# Mutating a minibinder against MLP-like protein 329

Target, MLP-like protein 329 from Brassicales: MATSGTYVTEVPLKGSADKHYKRWRDENHLFPDAIGHHIQGVTVHDGEWDSHEAIKIWNYTCDGKPEVFKERKEIDDENMVITFRGLEGHVMEQLKVYDLIYQFSQKSPDDIVCKITMIWEKRTDDSPEPSNYMKFLKSVVADMDEHVLKA

Starting binder: QSESERRSRDRERMISRFALLLASVLSRARRRRRRSSNSDDDDDDDDFVPNPELQRAVDLYAELRRNLRSPGARAIARQLLALLSRLQRQ

Computed backbone of the complex, before any changes:
Amino acid sequence: MATSGTYVTEVPLKGSADKHYKRWRDENHLFPDAIGHHIQGVTVHDGEWDSHEAIKIWNYTCDGKPEVFKERKEIDDENMVITFRGLEGHVMEQLKVYDLIYQFSQKSPDDIVCKITMIWEKRTDDSPEPSNYMKFLKSVVADMDEHVLKA
Amino acid sequence: QSESERRSRDRERMISRFALLLASVLSRARRRRRRSSNSDDDDDDDDFVPNPELQRAVDLYAELRRNLRSPGARAIARQLLALLSRLQRQ
């Protein structure tokens, strides 16, 4: 008997929605240098950095624990949405489904928001809800803000 | 390019489109709840609890996501599409 759930939140950011979107769409290779305390590495397993349906592997630290996550990237340029659909990883030892949806929206000339939607399903009733992962993702989005604002 | 690979890509496109639609519906529901609550607490207490119909959409999405290649996937997809279409009109 599995339990499905969702977290939905917004992270306020500065600058241009286009630049933030491009960072998440095409430029994940810049993450380790920009926010290395969160993300130690990103590699392309299949496809290219800017490819719809590219498969990438992330090495990151959440709550002091190094972990690995493999995902398929999905691009929706019309709505400025990037989706990382979970394939494998430490988090998926507890979850059958773990999908991350990032949408960027320009609110005013210098203010944007990143909406994060997480959709999950637990492997068992005893599996913990992934609230620590949502807090981690909010931190990643927030901390990348400074590095996108250059200009 | 094999027919099996083409069908696999078509299924991947389908689930991707449902993820986008579900995220849109959830985001709108969250905005409506936030305006209604008028809370000044900015913490991590953004945890939005879907109503029963929204929770059913999440459940159907997860079921489809797990069973994308199974014979029953079409039936799940029809149910999810009907539900999300209704939720969009609200």

All structures and binding outcomes here are predicted by computation, not measured in a laboratory.

## Step 1: A23T, V58Y

Q: How does the binder fare with A23T and V58Y?

A: It scores far below the starting design, which remains the parent. Binder Ala23 sat against target Ile101 and Thr117, and Val58 against target Ser4, Gly5 and Thr6. Larger side chains may crowd these strands, but the variant cannot be placed reliably.

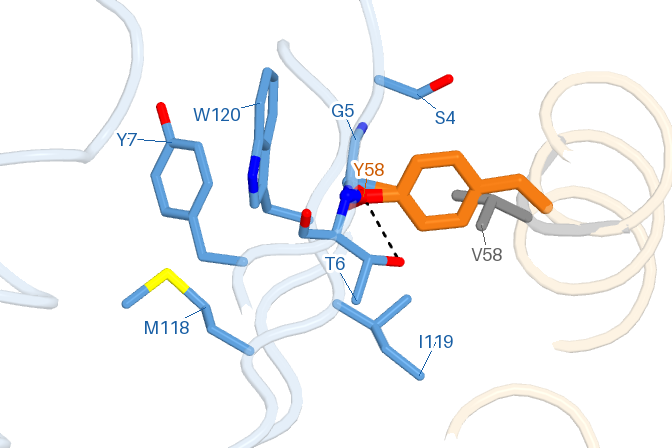
V58Y beside target Ser4, Gly5 and Thr6, with the old side chain gray, the new one orange and target residues blue. Throughout, dashed lines are the polar contacts of just the one model drawn; the text follows the consensus of the predictions, so the two can differ.

## Step 2: A19T, D46F

Q: What do A19T and D46F do?

A: The pair scores above the parent, and both are carried forward. In helix 1, Thr19 adds a hydrogen bond to target Arg85 and rests against Ile101, which alanine only grazed. In the binder's loop, Asp46 hydrogen-bonded to target Thr9. Phe46 instead nestles among target Tyr7, Thr9, Ser131, Met134, Lys135 and Lys138, pairing its backbone with Val8. Aromatic, methionine and lysine carbons plausibly suit the ring, though neither mutation is tested alone.

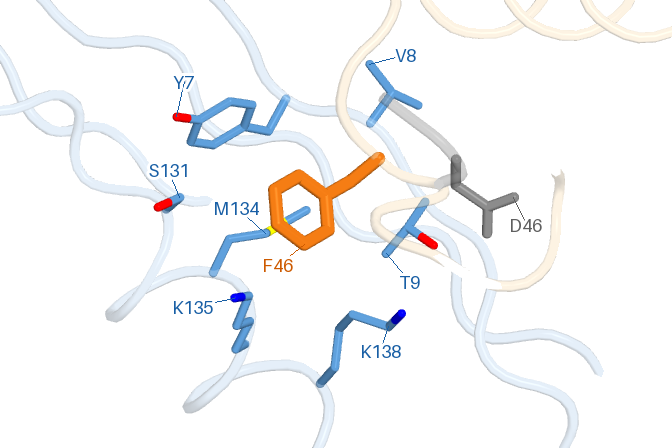
D46F among target Tyr7, Met134, Lys135 and Lys138.

## Step 3: I15V, P50Y

Q: What follows from I15V and P50Y?

A: This variant scores far below the parent. Binder Val15 touches target Arg85 as isoleucine did, while Tyr50 loses proline's faint contact with target Thr6. Binder Arg30 also releases target Val8, so replacing the rigid proline may rearrange the loop and its neighbors.

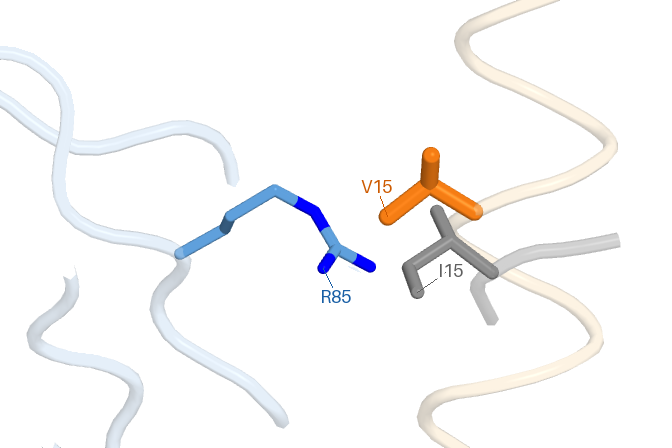
I15V next to target Arg85.

## Step 4: L22V, Q55L, Y61N

Q: Where do L22V, Q55L and Y61N leave the design?

A: It scores far below the parent, with no dependable binding arrangement. Binder Leu22 and Tyr61 covered target Ile119, Tyr61 hydrogen-bonded to target Arg85 and Asp99, and binder Gln55 bonded to target Ser4's backbone. Valine and asparagine probably lack the reach, and leucine's side chain cannot hydrogen-bond.

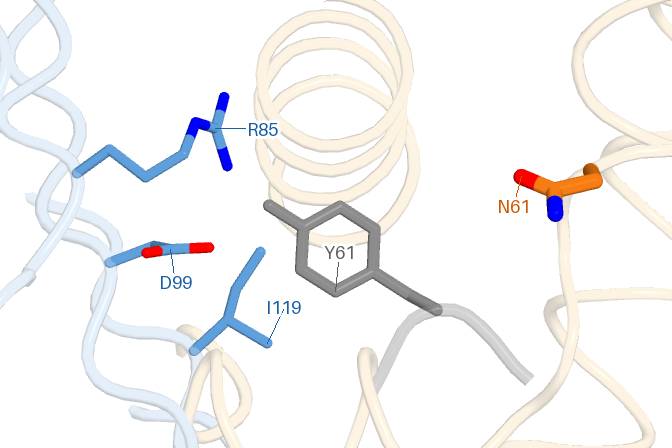
Y61N overlaid on the parent's pose, with target Arg85, Asp99 and Ile119.

## Step 5: A23G, R30K, D59G

Q: How do A23G, R30K and D59G compare with the parent?

A: They score far below it. Binder Gly23 loses alanine's contact with target Thr117. Lys30 keeps arginine's charge but neither its hydrogen bond to target Val8's backbone nor its packing. Binder position 59 only brushes target Ser4 either way, although the glycines may loosen their helices.

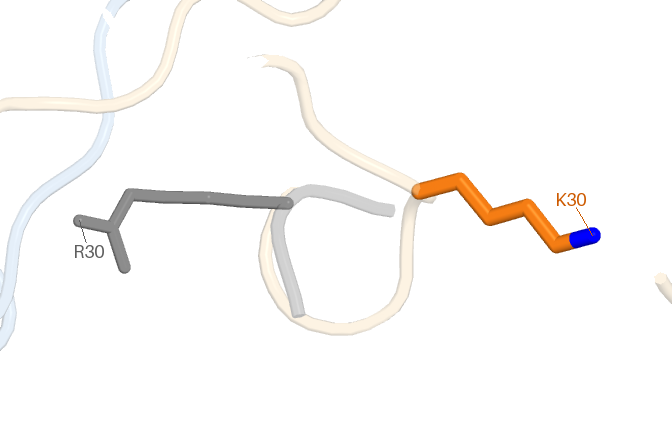
R30K with the parent overlaid on the new pose and no target residue near enough to draw.

## Step 6: E12D, L22K, R30A

Q: What happens with E12D, L22K and R30A?

A: The result scores far below the parent, and its placement is uncertain. Asp12 shortens the binder side chain that paired with target Arg72, Lys22 puts charge where leucine met hydrophobic target Ile119, and Ala30 removes the group that bonded to target Val8. Any of these could contribute.

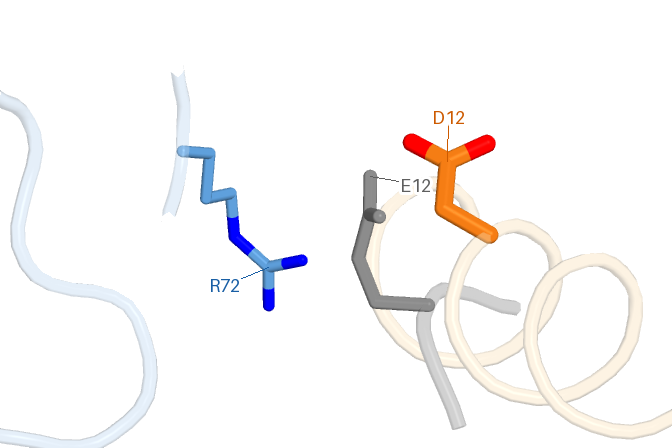
E12D overlaid on the parent's pose, beside target Arg72.

## Step 7: T19K, R65N, R66N

Q: What is the effect of T19K, R65N and R66N?

A: Together they score far below the parent, yielding no trustworthy complex. In helix 2, binder Arg65 and Arg66 formed salt bridges with target Asp99 and Glu121, respectively, which neutral asparagine cannot do. Binder Lys19 may also repel target Arg85, threonine's former partner.

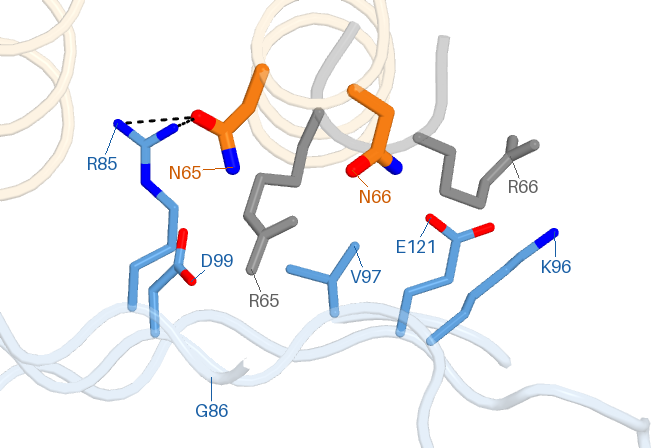
R65N and R66N with target Arg85, Val97, Asp99 and Glu121.

## Step 8: L22I, D45L, P50A

Q: How does the design respond to L22I, D45L and P50A?

A: It scores far below the parent. Binder Ile22 still meets target Ile119, while Ala50 loses a marginal contact. Leu45 trades aspartate's hydrogen bond to target Thr9 and salt bridge with Lys138 for packing against Ser131 and Met134. That trade, or altered loop flexibility, may be costly.

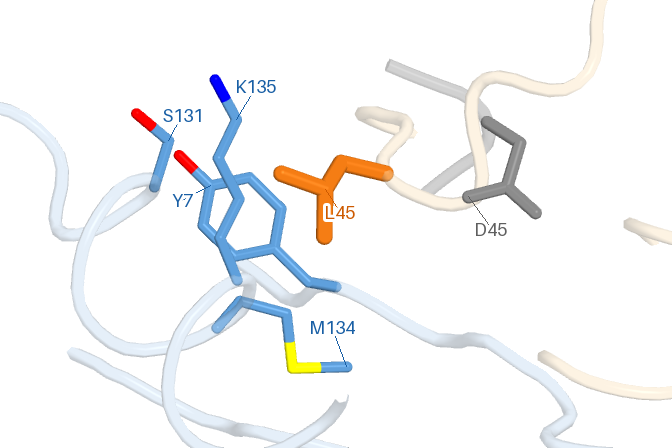
D45L near target Tyr7, Ser131, Met134 and Lys135, with the parent overlaid on the new pose.

## Step 9: E12Q, I15V, Y61S

Q: What comes of E12Q, I15V and Y61S?

A: The combination scores far below the parent. The binder shifts, and none of the new residues holds a lasting contact. Gone are Glu12's salt bridge with target Arg72, Ile15's packing against target Arg85, and Tyr61's bonds to target Arg85 and Asp99. These probably helped position helices 1 and 2.

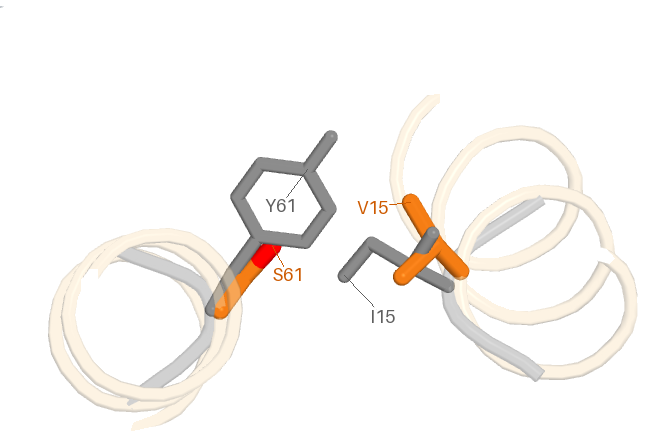
Y61S and I15V with the parent overlaid on the new pose and no target residue in drawing range.

## Step 10: L26G, R30F, D59R

Q: How do L26G, R30F and D59R perform?

A: They score far below the parent. Binder Gly26 only skims target Thr6, where leucine packed, and may weaken helix 1. Phe30 touches target Val8, but its ring has no donor for arginine's hydrogen bond. Binder Arg59 stays peripheral, like the aspartate before it.

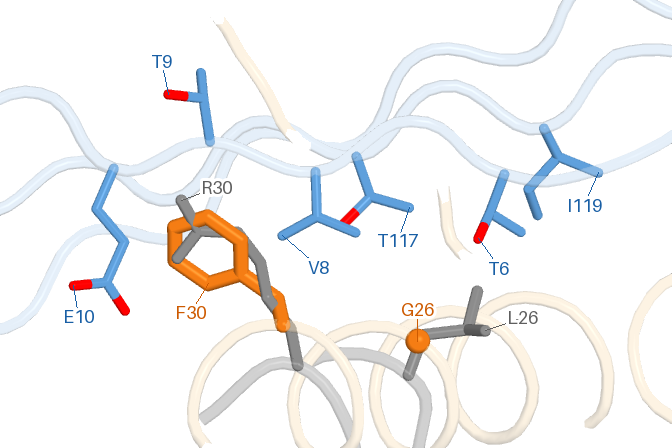
R30F and L26G by target Thr6, Val8, Thr9 and Glu10.

## Step 11: T19V, D45N, R66K

Q: What results from T19V, D45N and R66K?

A: The variant scores far below the parent. Binder Lys66 preserves arginine's contacts, including the salt bridge with target Glu121. Val19, however, lacks the hydroxyl that bonded to target Arg85, and uncharged Asn45 lets go of target Thr9 and Lys138. These polar losses seem the likelier cause.

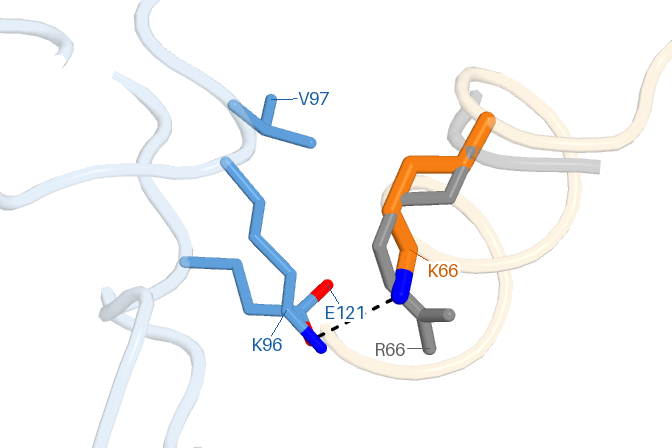
R66K against target Lys96, Val97 and Glu121.

## Step 12: R30K, P50A

Q: What if R30K is paired with P50A?

A: The pair scores below the parent. Binder Lys30 again loses arginine's hold on target Val8 and Thr9, and Ala50 no longer grazes target Thr6. Binder Asp45 also parts from target Thr9 and Lys138, suggesting a disturbed loop.

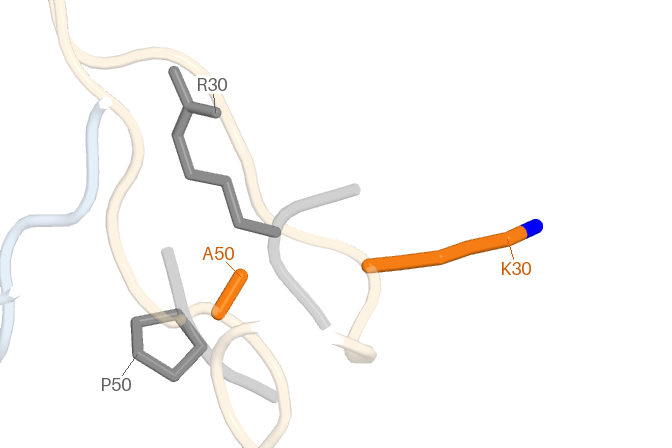
R30K and P50A with the parent overlaid on the new pose and no target residue close enough to show.

## Step 13: T19A, R65S

Q: Where do T19A and R65S land?

A: They score below the parent. Binder Ala19 still touches target Ile101 but loses the hydrogen bond to Arg85. Binder Ser65 hydrogen-bonds to target Asp99, apparently an incomplete substitute for arginine's salt bridge, broad packing and bond to target Gly86's backbone.

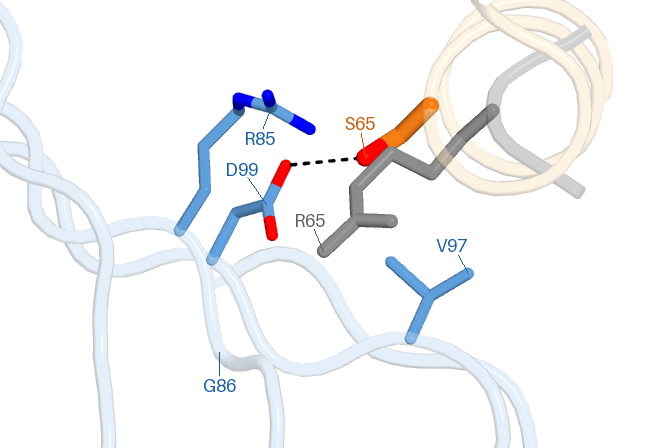
R65S with target Arg85, Gly86, Val97 and Asp99.

## Step 14: E12R, I15L, R30W

Q: How does the binder fare with E12R, I15L and R30W?

A: It scores above the parent and replaces it, carrying all three forward. Binder Arg12 swaps glutamate's salt bridge with target Arg72 for one with Glu53, though it stays near Arg72's like charge. Binder Leu15 maintains contact with target Arg85. Trp30 keeps the bond to target Val8's backbone and lies across Val8, Thr9 and Glu10. Its indole offers both a flat face and a hydrogen-bond donor, a pairing that lysine, alanine and phenylalanine lack. That may help, but its share is not isolated.

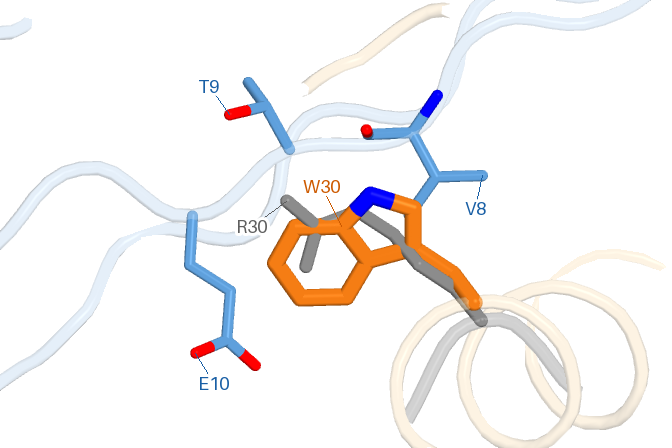
R30W along target Val8, Thr9 and Glu10.

## Step 15: L15A, L22Q, Q55Y

Q: What do L15A, L22Q and Q55Y do?

A: They score far below the new parent, without a reliable docking. Binder Ala15 offers target Arg85 less surface, Gln22 brings polarity where leucine met target Ile119, and bulky Tyr55 may not reproduce glutamine's bond to target Ser4.

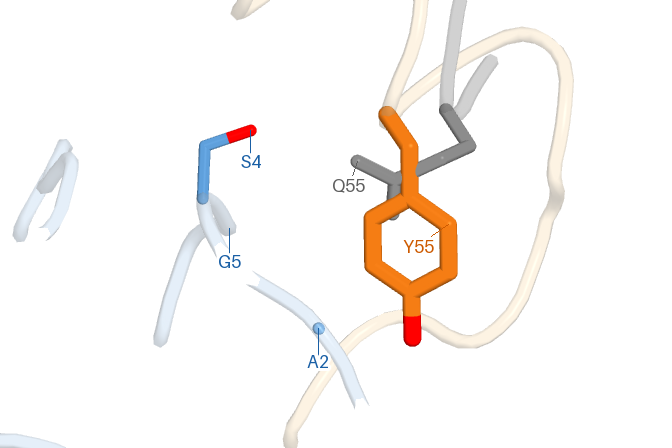
Q55Y near target Ala2, Ser4 and Gly5.

## Step 16: D47L, S85R

Q: What follows from D47L and S85R?

A: The design scores about level with the parent, which is retained. Binder Leu47 still touches target Tyr7 and removes a like charge near Glu129, perhaps offset by binder Phe46 losing its backbone bond to target Val8. Binder position 85, in helix 3, has no stable contact either way.

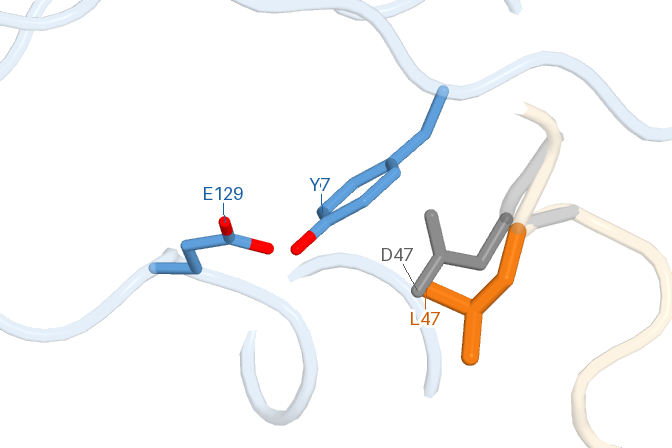
D47L with target Tyr7 and Glu129.

## Step 17: S16L, P50L

Q: What happens with S16L and P50L?

A: The variant scores roughly even with the parent, and neither mutation is kept. Binder Leu16 packs against target Glu74 instead of hydrogen-bonding to it. Leu50 settles onto target Thr6, which proline only brushed, so proline appears replaceable here.

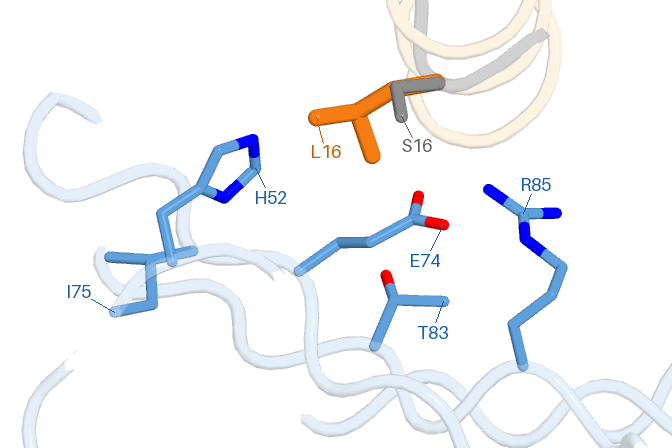
S16L near target Glu74, Thr83 and Arg85.

## The resulting design

The best design overall comes from step 14 and carries E12R, I15L, A19T, R30W and D46F. It scores above the start, with a confidently predicted interface.

Final binder: QSESERRSRDRRRMLSRFTLLLASVLSRAWRRRRRSSNSDDDDDDFDFVPNPELQRAVDLYAELRRNLRSPGARAIARQLLALLSRLQRQ

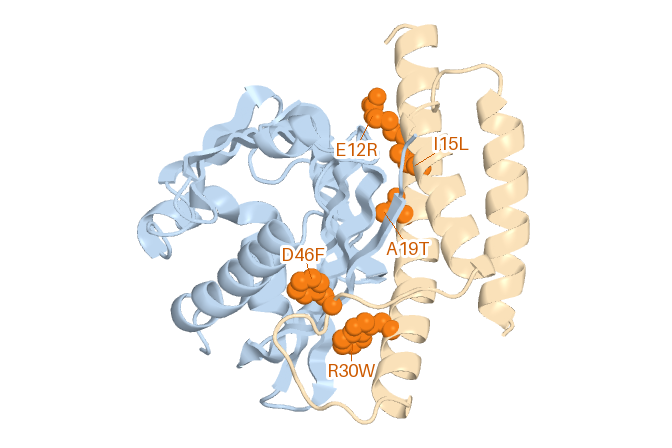
The final complex, with the target pale blue, the binder pale orange and side chains that differ from the start as orange spheres.

## What this target wants from a binder

The predictions favor two helices lying across the target's strands, supported by an acidic loop. In helix 1, they favor Arg12 near target Glu53, Leu15 and a hydroxyl-bearing Thr19 at target Arg85, hydrophobic Leu22 over target Ile119, and a flat hydrogen-bond donor such as Trp30 at target Val8. In the loop, they favor negative Asp45 facing target Lys138 and aromatic Phe46 between target Tyr7 and Met134. In helix 2, they favor polar Gln55 at target Ser4, Tyr61 spanning target Arg85 and Asp99, and long positive side chains at 65 and 66 for target Asp99 and Glu121.

Binder positions 16, 47 and 50 appear to tolerate leucine. The predictions disfavor designs with glycine in the contacting helices, added bulk at 23 and 58, polar residues at 22, or shortened side chains at 61 and 65. Because every mutation comes in a group, each single-position preference remains an inference.